# Designing a minibinder against a lipoyl-binding domain

The target is a lipoyl-binding domain-containing protein from Lentilactobacillus senioris.

Target sequence: MNEVDGVTTIGLSQTGRDEFGNISFATLPKVDSTLAEGDTLLNIEADKAVSDLATPIAGKVIEINQELKANPDLLNSDDQGISWIAKIKA

Starting binder sequence: SKKAEKERLQAIGREHRLAQKAKIKELLDKKSLEELKDILYSMFKNFLKKNGIDENSKDEDVKELVEGNRNFIPFMLRKAAEEKARRAAARNQ

Predicted structure:
């Protein structure tokens, strides 16, 4: 989770990636929506689980990683530049 | 209610994806990638028809369902191609 100019970039932790196994589908938040703490950031479908993952921070979703729409397995990458999910402005 | 309809669409979309995953698992060693492609697209078209889903709907929840399940097919085919290649390599050991 990185913050630049009040914008925080959200991705999965290493532990989360290992816990899910191979990710095959994700439902992403909508750009311009506002999330409260505990609101669902994304839902993922994977070999080991289907999970609703909560946002770690409240704020407005200003950007999403559009590549995840066709390539949800990118969430399994250790490269945060590839596997990031959303940018949230608190 | 519109919230209940959104949840219904999400549920049937997930059921469809699970059915396609099961079909790939069943047929991976029995069908070519081209045959699998035809099967998955046929399943998708039947899914839309069975559920009365307009592929060109402007409703955001319907668009999300259609786009998500349409994108799932090339993703599944890519994963199937990778698995076929892995199994072929293992057989050459």

All structures and binding effects described here come from computation, and none has been measured.

## The binder's third helix and the arginines of its first

The first candidate changes lysine 63 to valine in the binder's third helix, and it ranks far below the starting design, which serves as the reference. Lys63 has no lasting contact with the target, yet the variant cannot be placed with confidence. The contacts do not explain this, although β-branched valine may suit the helix less well.

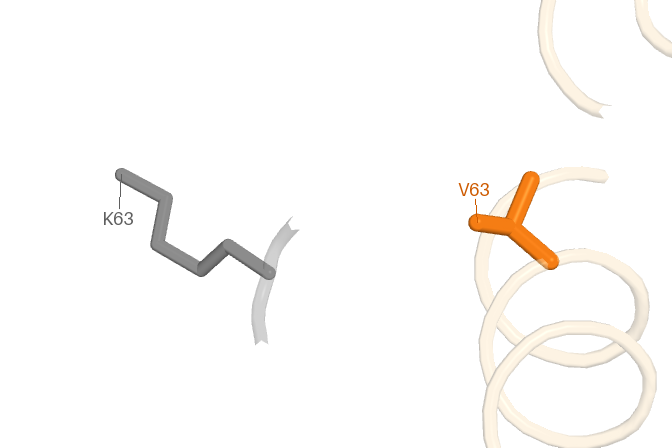
Lysine 63 to valine, overlaid on the reference complex with the old side chain gray and the new one orange; target residues, blue in close-ups, are too distant to appear. These views use one predicted model apiece and draw its polar contacts as dashes; the text follows the consensus of the predictions, so the two can differ.

Changing phenylalanine 75 to methionine, in the same helix, also has a strongly negative predicted effect. The ring of Phe75 rests against the target's Ser24, Pro72 and Asp73, whereas methionine yields no reliable complex. Both side chains are hydrophobic, so the site probably depends on a broad, rigid ring.

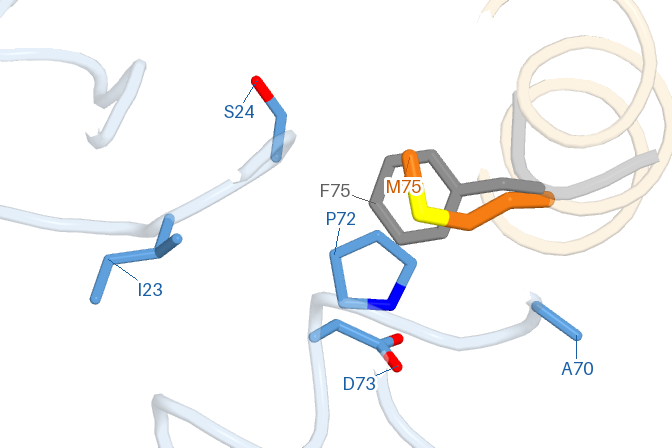
Phenylalanine 75 to methionine, with the target's Ile23, Ser24, Ala70, Pro72 and Asp73.

With arginine 14 to isoleucine and asparagine 71 to aspartate, computed binding goes down. Arg14, in the first helix, lies against the target's Glu45 and Val50 and forms a salt bridge with the glutamate; the shorter isoleucine only touches Glu45. The binder's Asn71 grazes the target's Lys69 and Ala70, and aspartate grazes Lys69 alone. Either substitution could be responsible.

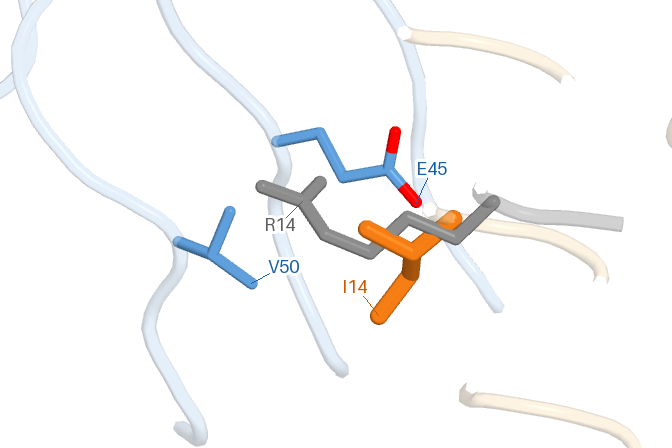
Arginine 14 to isoleucine, with the target's Glu45 and Val50.

Asparagine 71 to serine, made alone, leaves the ranking essentially unchanged. Serine keeps the faint contact with the target's Lys69 and gives up the one with Ala70, which apparently contributes little at this stage. The starting design remains the reference.

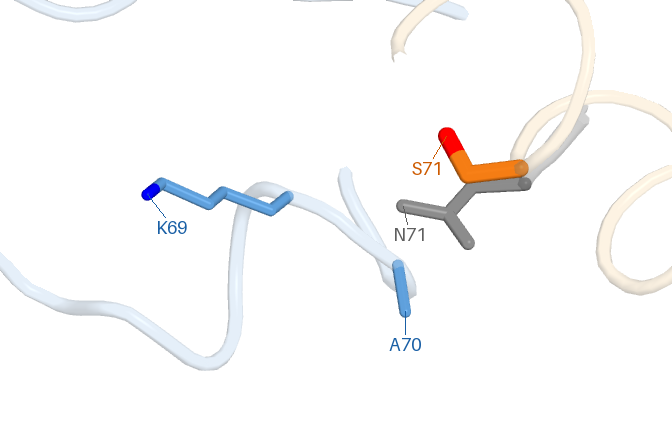
Asparagine 71 to serine, with the target's Lys69 and Ala70.

The candidate combining arginine 17 to histidine with glutamate 64 to tyrosine is a much poorer predicted binder. Arg17, in the first helix, leans on the target's Phe25 and pairs with its Glu45, while Glu64, in the third, only brushes the target's Thr27. The variant has no dependable placement. Short, mostly neutral histidine is an unlikely replacement in a salt bridge, but the tyrosine may also contribute.

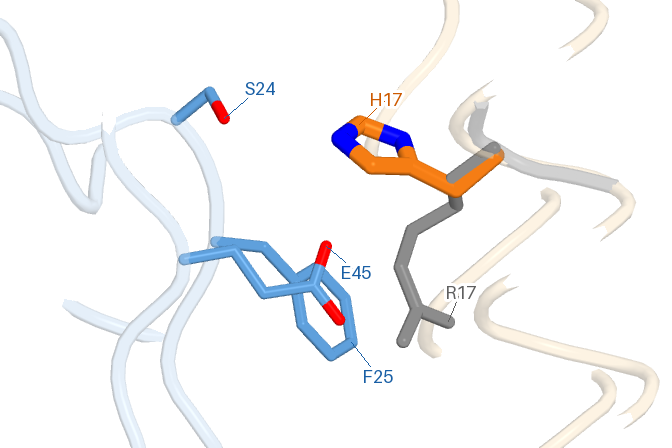
Arginine 17 to histidine, overlaid on the reference complex, with the target's Ser24, Phe25 and Glu45.

Arginine 14 to alanine, together with phenylalanine 72 to leucine, makes the modelled interaction far weaker. Alanine removes the chain that reaches the target's Glu45 and Val50, and leucine replaces a third-helix ring that sits on the target's Ser24. The complex becomes uncertain, plausibly because both helices lose support at once.

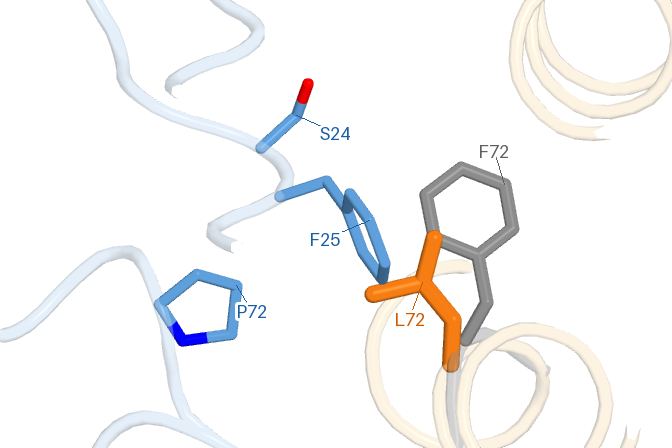
Phenylalanine 72 to leucine, with the target's Ser24, Phe25 and Pro72.

Computed binding falls sharply with glutamate 64 to aspartate and glutamate 67 to tryptophan. The original residues only skim the target, at Thr27 and Lys69 respectively, yet no trustworthy arrangement emerges for the variant. Shortening one acid and replacing the other with a bulky ring may disturb the approach of the third helix, though their effects cannot be separated.

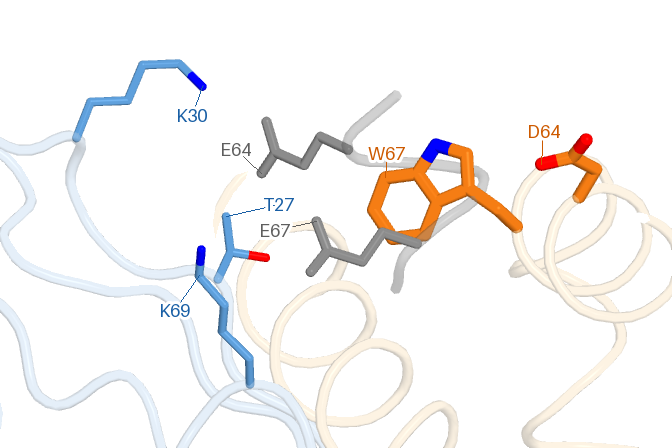
Glutamate 64 to aspartate and glutamate 67 to tryptophan, overlaid on the reference complex, with the target's Thr27, Lys30 and Lys69.

For arginine 14 to phenylalanine, the predicted effect is roughly neutral. The ring cannot form a salt bridge, but it still covers the target's Glu45 and Val50. Since the isoleucine and alanine candidates rank lower, reach may matter more than charge here, although each of those carries a second substitution. The reference is still the starting design.

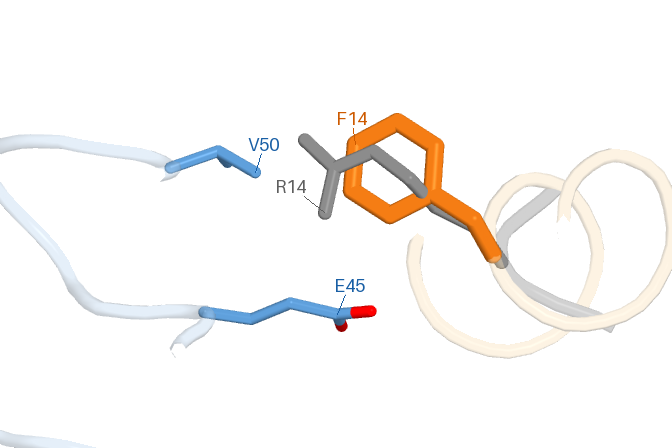
Arginine 14 to phenylalanine, with the target's Glu45 and Val50.

## The margins of the interface

Asparagine 69 to glutamine, in the third helix, ranks higher and becomes the new reference. Neither side chain holds a contact with the target, but the binder's nearby Asn71 now settles against the target's Lys69 and Ala70. Glutamine favors helices more than asparagine does, so it may help by steadying this segment.

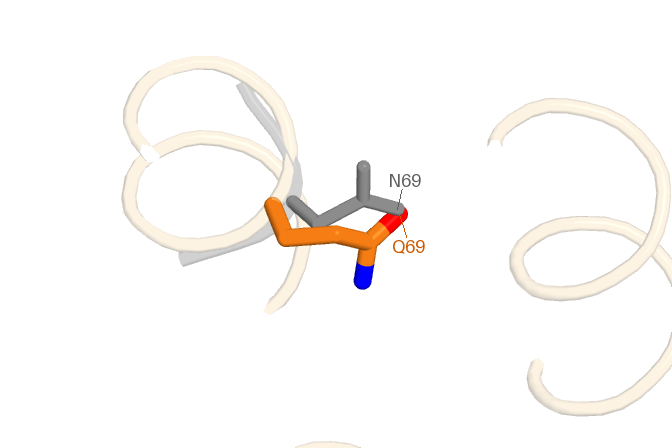
Asparagine 69 to glutamine, with no target residue near enough to draw.

Adding lysine 6 to tyrosine, in the first helix, gives a better predicted binder, and this substitution is also carried forward. Lys6 has no persistent partner, whereas tyrosine lightly touches the target's Thr27. Elsewhere, the binder's Phe75 gains contact with the target's Asn71. The benefit may therefore come from a small adjustment in how the whole binder sits.

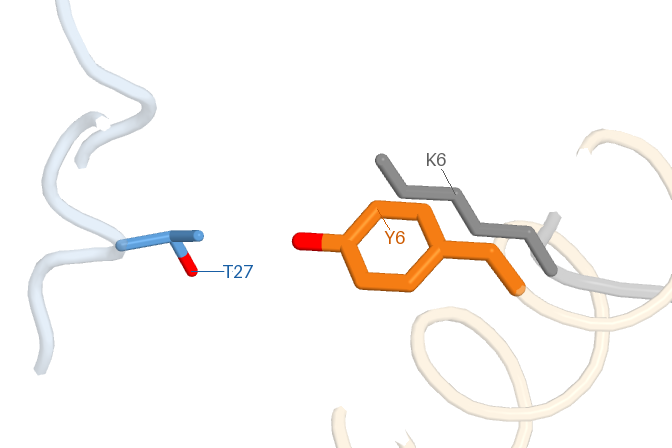
Lysine 6 to tyrosine, with the target's Thr27.

When glutamine 69 to asparagine restores the original residue, with Tyr6 retained, the modelled interaction gets much weaker. Position 69 still makes no regular contact with the target, but the binder's Asn71, Phe72 and Phe75 lose their packing against the target's Lys69, Phe25 and Asn71, respectively. This supports the inference that Gln69 positions its neighbors, and it stays in the reference.

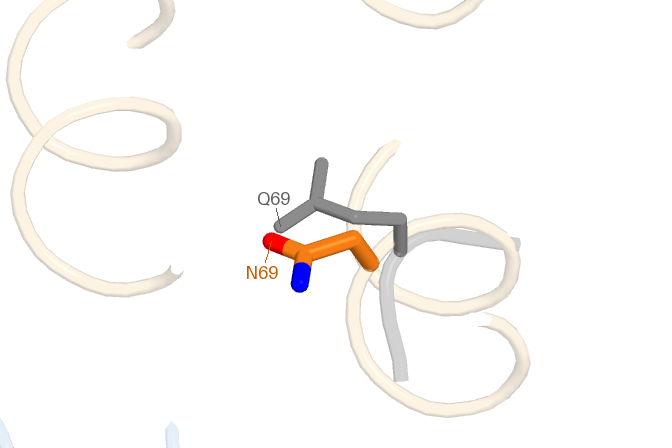
Glutamine 69 to asparagine, with no target residue within drawing range.

## The contact face and the helices around it

The predicted effect of arginine 78 to tyrosine is negative. In the reference, this third-helix arginine forms hydrogen bonds with the target's Asn71 and the backbone of its Ala70; tyrosine keeps no stable contact. A flexible chain tipped with hydrogen-bond donors seems to suit this polar patch better than a stiff ring.

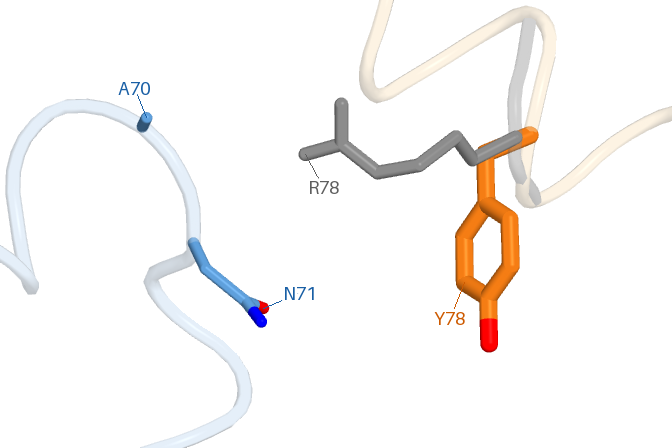
Arginine 78 to tyrosine, with the target's Ala70 and Asn71.

A candidate with arginine 14 to alanine and arginine 17 to leucine ranks much lower. The arginines lie against the target's Val50 and Phe25, respectively, and share its Glu45 as a salt-bridge partner. Without them, the binder's position is unresolved. The earlier tolerance of phenylalanine at position 14 may rely on both its bulk and the presence of Arg17.

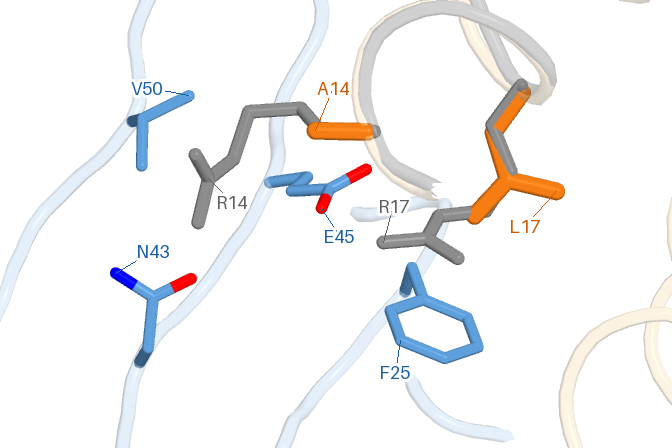
Arginine 14 to alanine and arginine 17 to leucine, overlaid on the reference complex, with the target's Phe25, Asn43, Glu45 and Val50.

Glycine 68 to proline sends computed binding steeply down. Gly68 just meets the target's Phe25, and the proline variant has no credible bound arrangement. Proline lacks the backbone hydrogen needed within a helix, so it probably distorts the third helix, and it may also crowd the target's ring.

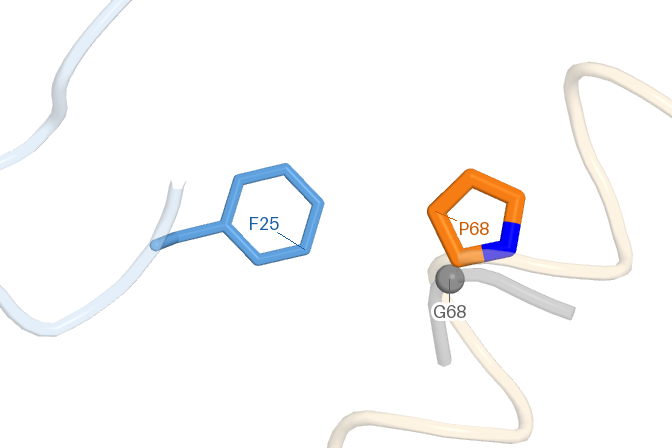
Glycine 68 to proline, with the target's Phe25.

Leucine 48 to methionine, in the second helix, ranks about level with the reference and is not retained. Neither residue engages the target, and an exchange between similarly sized hydrophobic side chains probably leaves the fold intact.

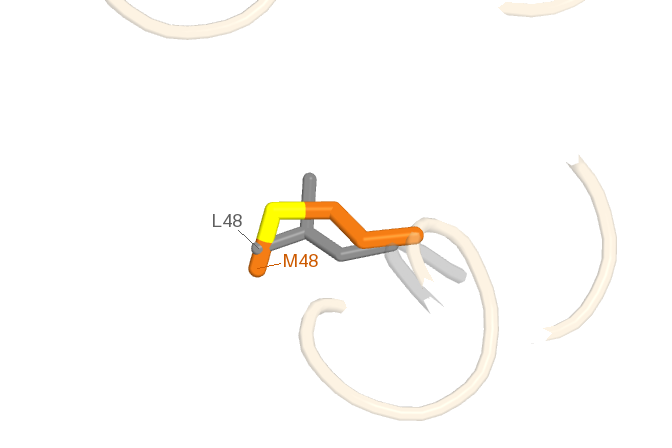
Leucine 48 to methionine, with no target residue close by.

The modelled interaction gets stronger with lysine 45 to glutamate and proline 74 to glutamine, and this candidate becomes the reference. Neither position has a sustained target contact before or after, so the contacts offer no explanation. Removing proline may regularize the third helix beside the binder's Phe75, and reversing a charge in the second may alter the binder's electrostatics. Neither substitution can be credited alone.

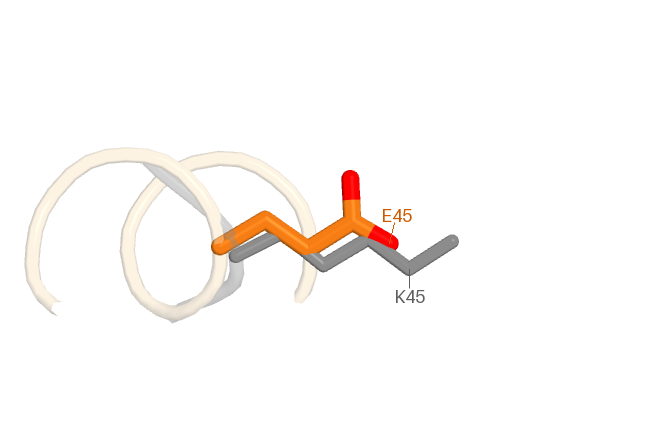
Lysine 45 to glutamate in the binder, with no target residue near enough to show.

Arginine 17 to methionine with phenylalanine 75 to glutamine produces a far poorer predicted binder, whose placement is uncertain. Methionine might still lie against the target's Phe25 but cannot pair with the charge of its Glu45. Glutamine removes the ring that now spans the target's Ser24, Asn71, Pro72 and Asp73. The result agrees with the earlier sensitivity of position 75, without isolating it.

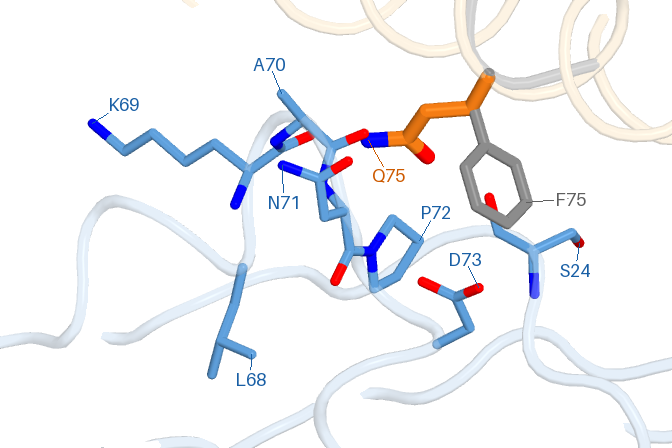
Phenylalanine 75 to glutamine, overlaid on the reference complex, with the target's Ser24, Leu68, Lys69, Ala70, Asn71, Pro72 and Asp73.

## The complete interface

The best design carries lysine 6 to tyrosine, lysine 45 to glutamate, asparagine 69 to glutamine and proline 74 to glutamine. It ranks far above the starting design, and its interface is predicted with confidence.

Final binder sequence: SKKAEYERLQAIGREHRLAQKAKIKELLDKKSLEELKDILYSMFENFLKKNGIDENSKDEDVKELVEGQRNFIQFMLRKAAEEKARRAAARNQ

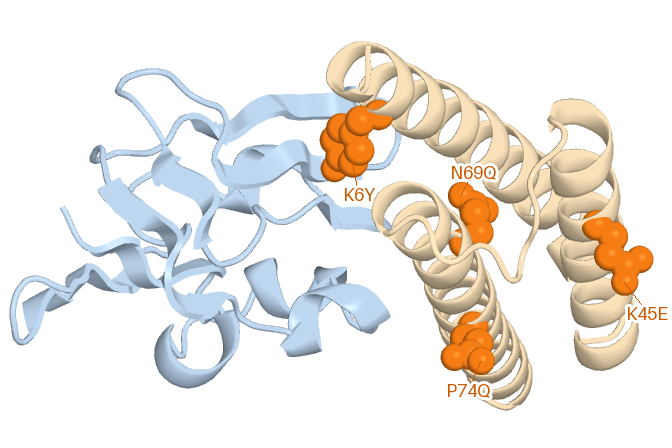
The final complex, with the target pale blue, the binder pale orange and the side chains that differ from the start as orange spheres.

The predictions favor aromatic rings in the binder's third helix: Phe75 over the target's Ser24 and Asn71 to Asp73, and probably Phe72 against its Ser24 and Phe25. In the first helix, they favor a large side chain at position 14, arginine or phenylalanine, covering the target's Glu45 and Val50. Arg17 beside the target's Phe25 and Glu45 also appears valuable, although it is never changed alone.

Polar contacts surround this core. The binder's Arg78 is preferred to tyrosine for hydrogen bonding to the target's Ala70 and Asn71, and its own Asn71 rests on the target's Lys69 and Ala70. In the final model, the binder's Lys21 forms a hydrogen bond with the target's Ser24, Lys79 pairs with the target's Asp73, and Asp61 and Glu64 pair with the target's Lys30, though none of these is tested individually.

The predictions argue against removing the ring at binder position 75, stripping both arginines from the first helix, or placing valine at 63 or proline at 68. They favor keeping those features of the starting design while refining positions with little or no direct contact, through Tyr6, Gln69 and the binder's Glu45 and Gln74 as a pair.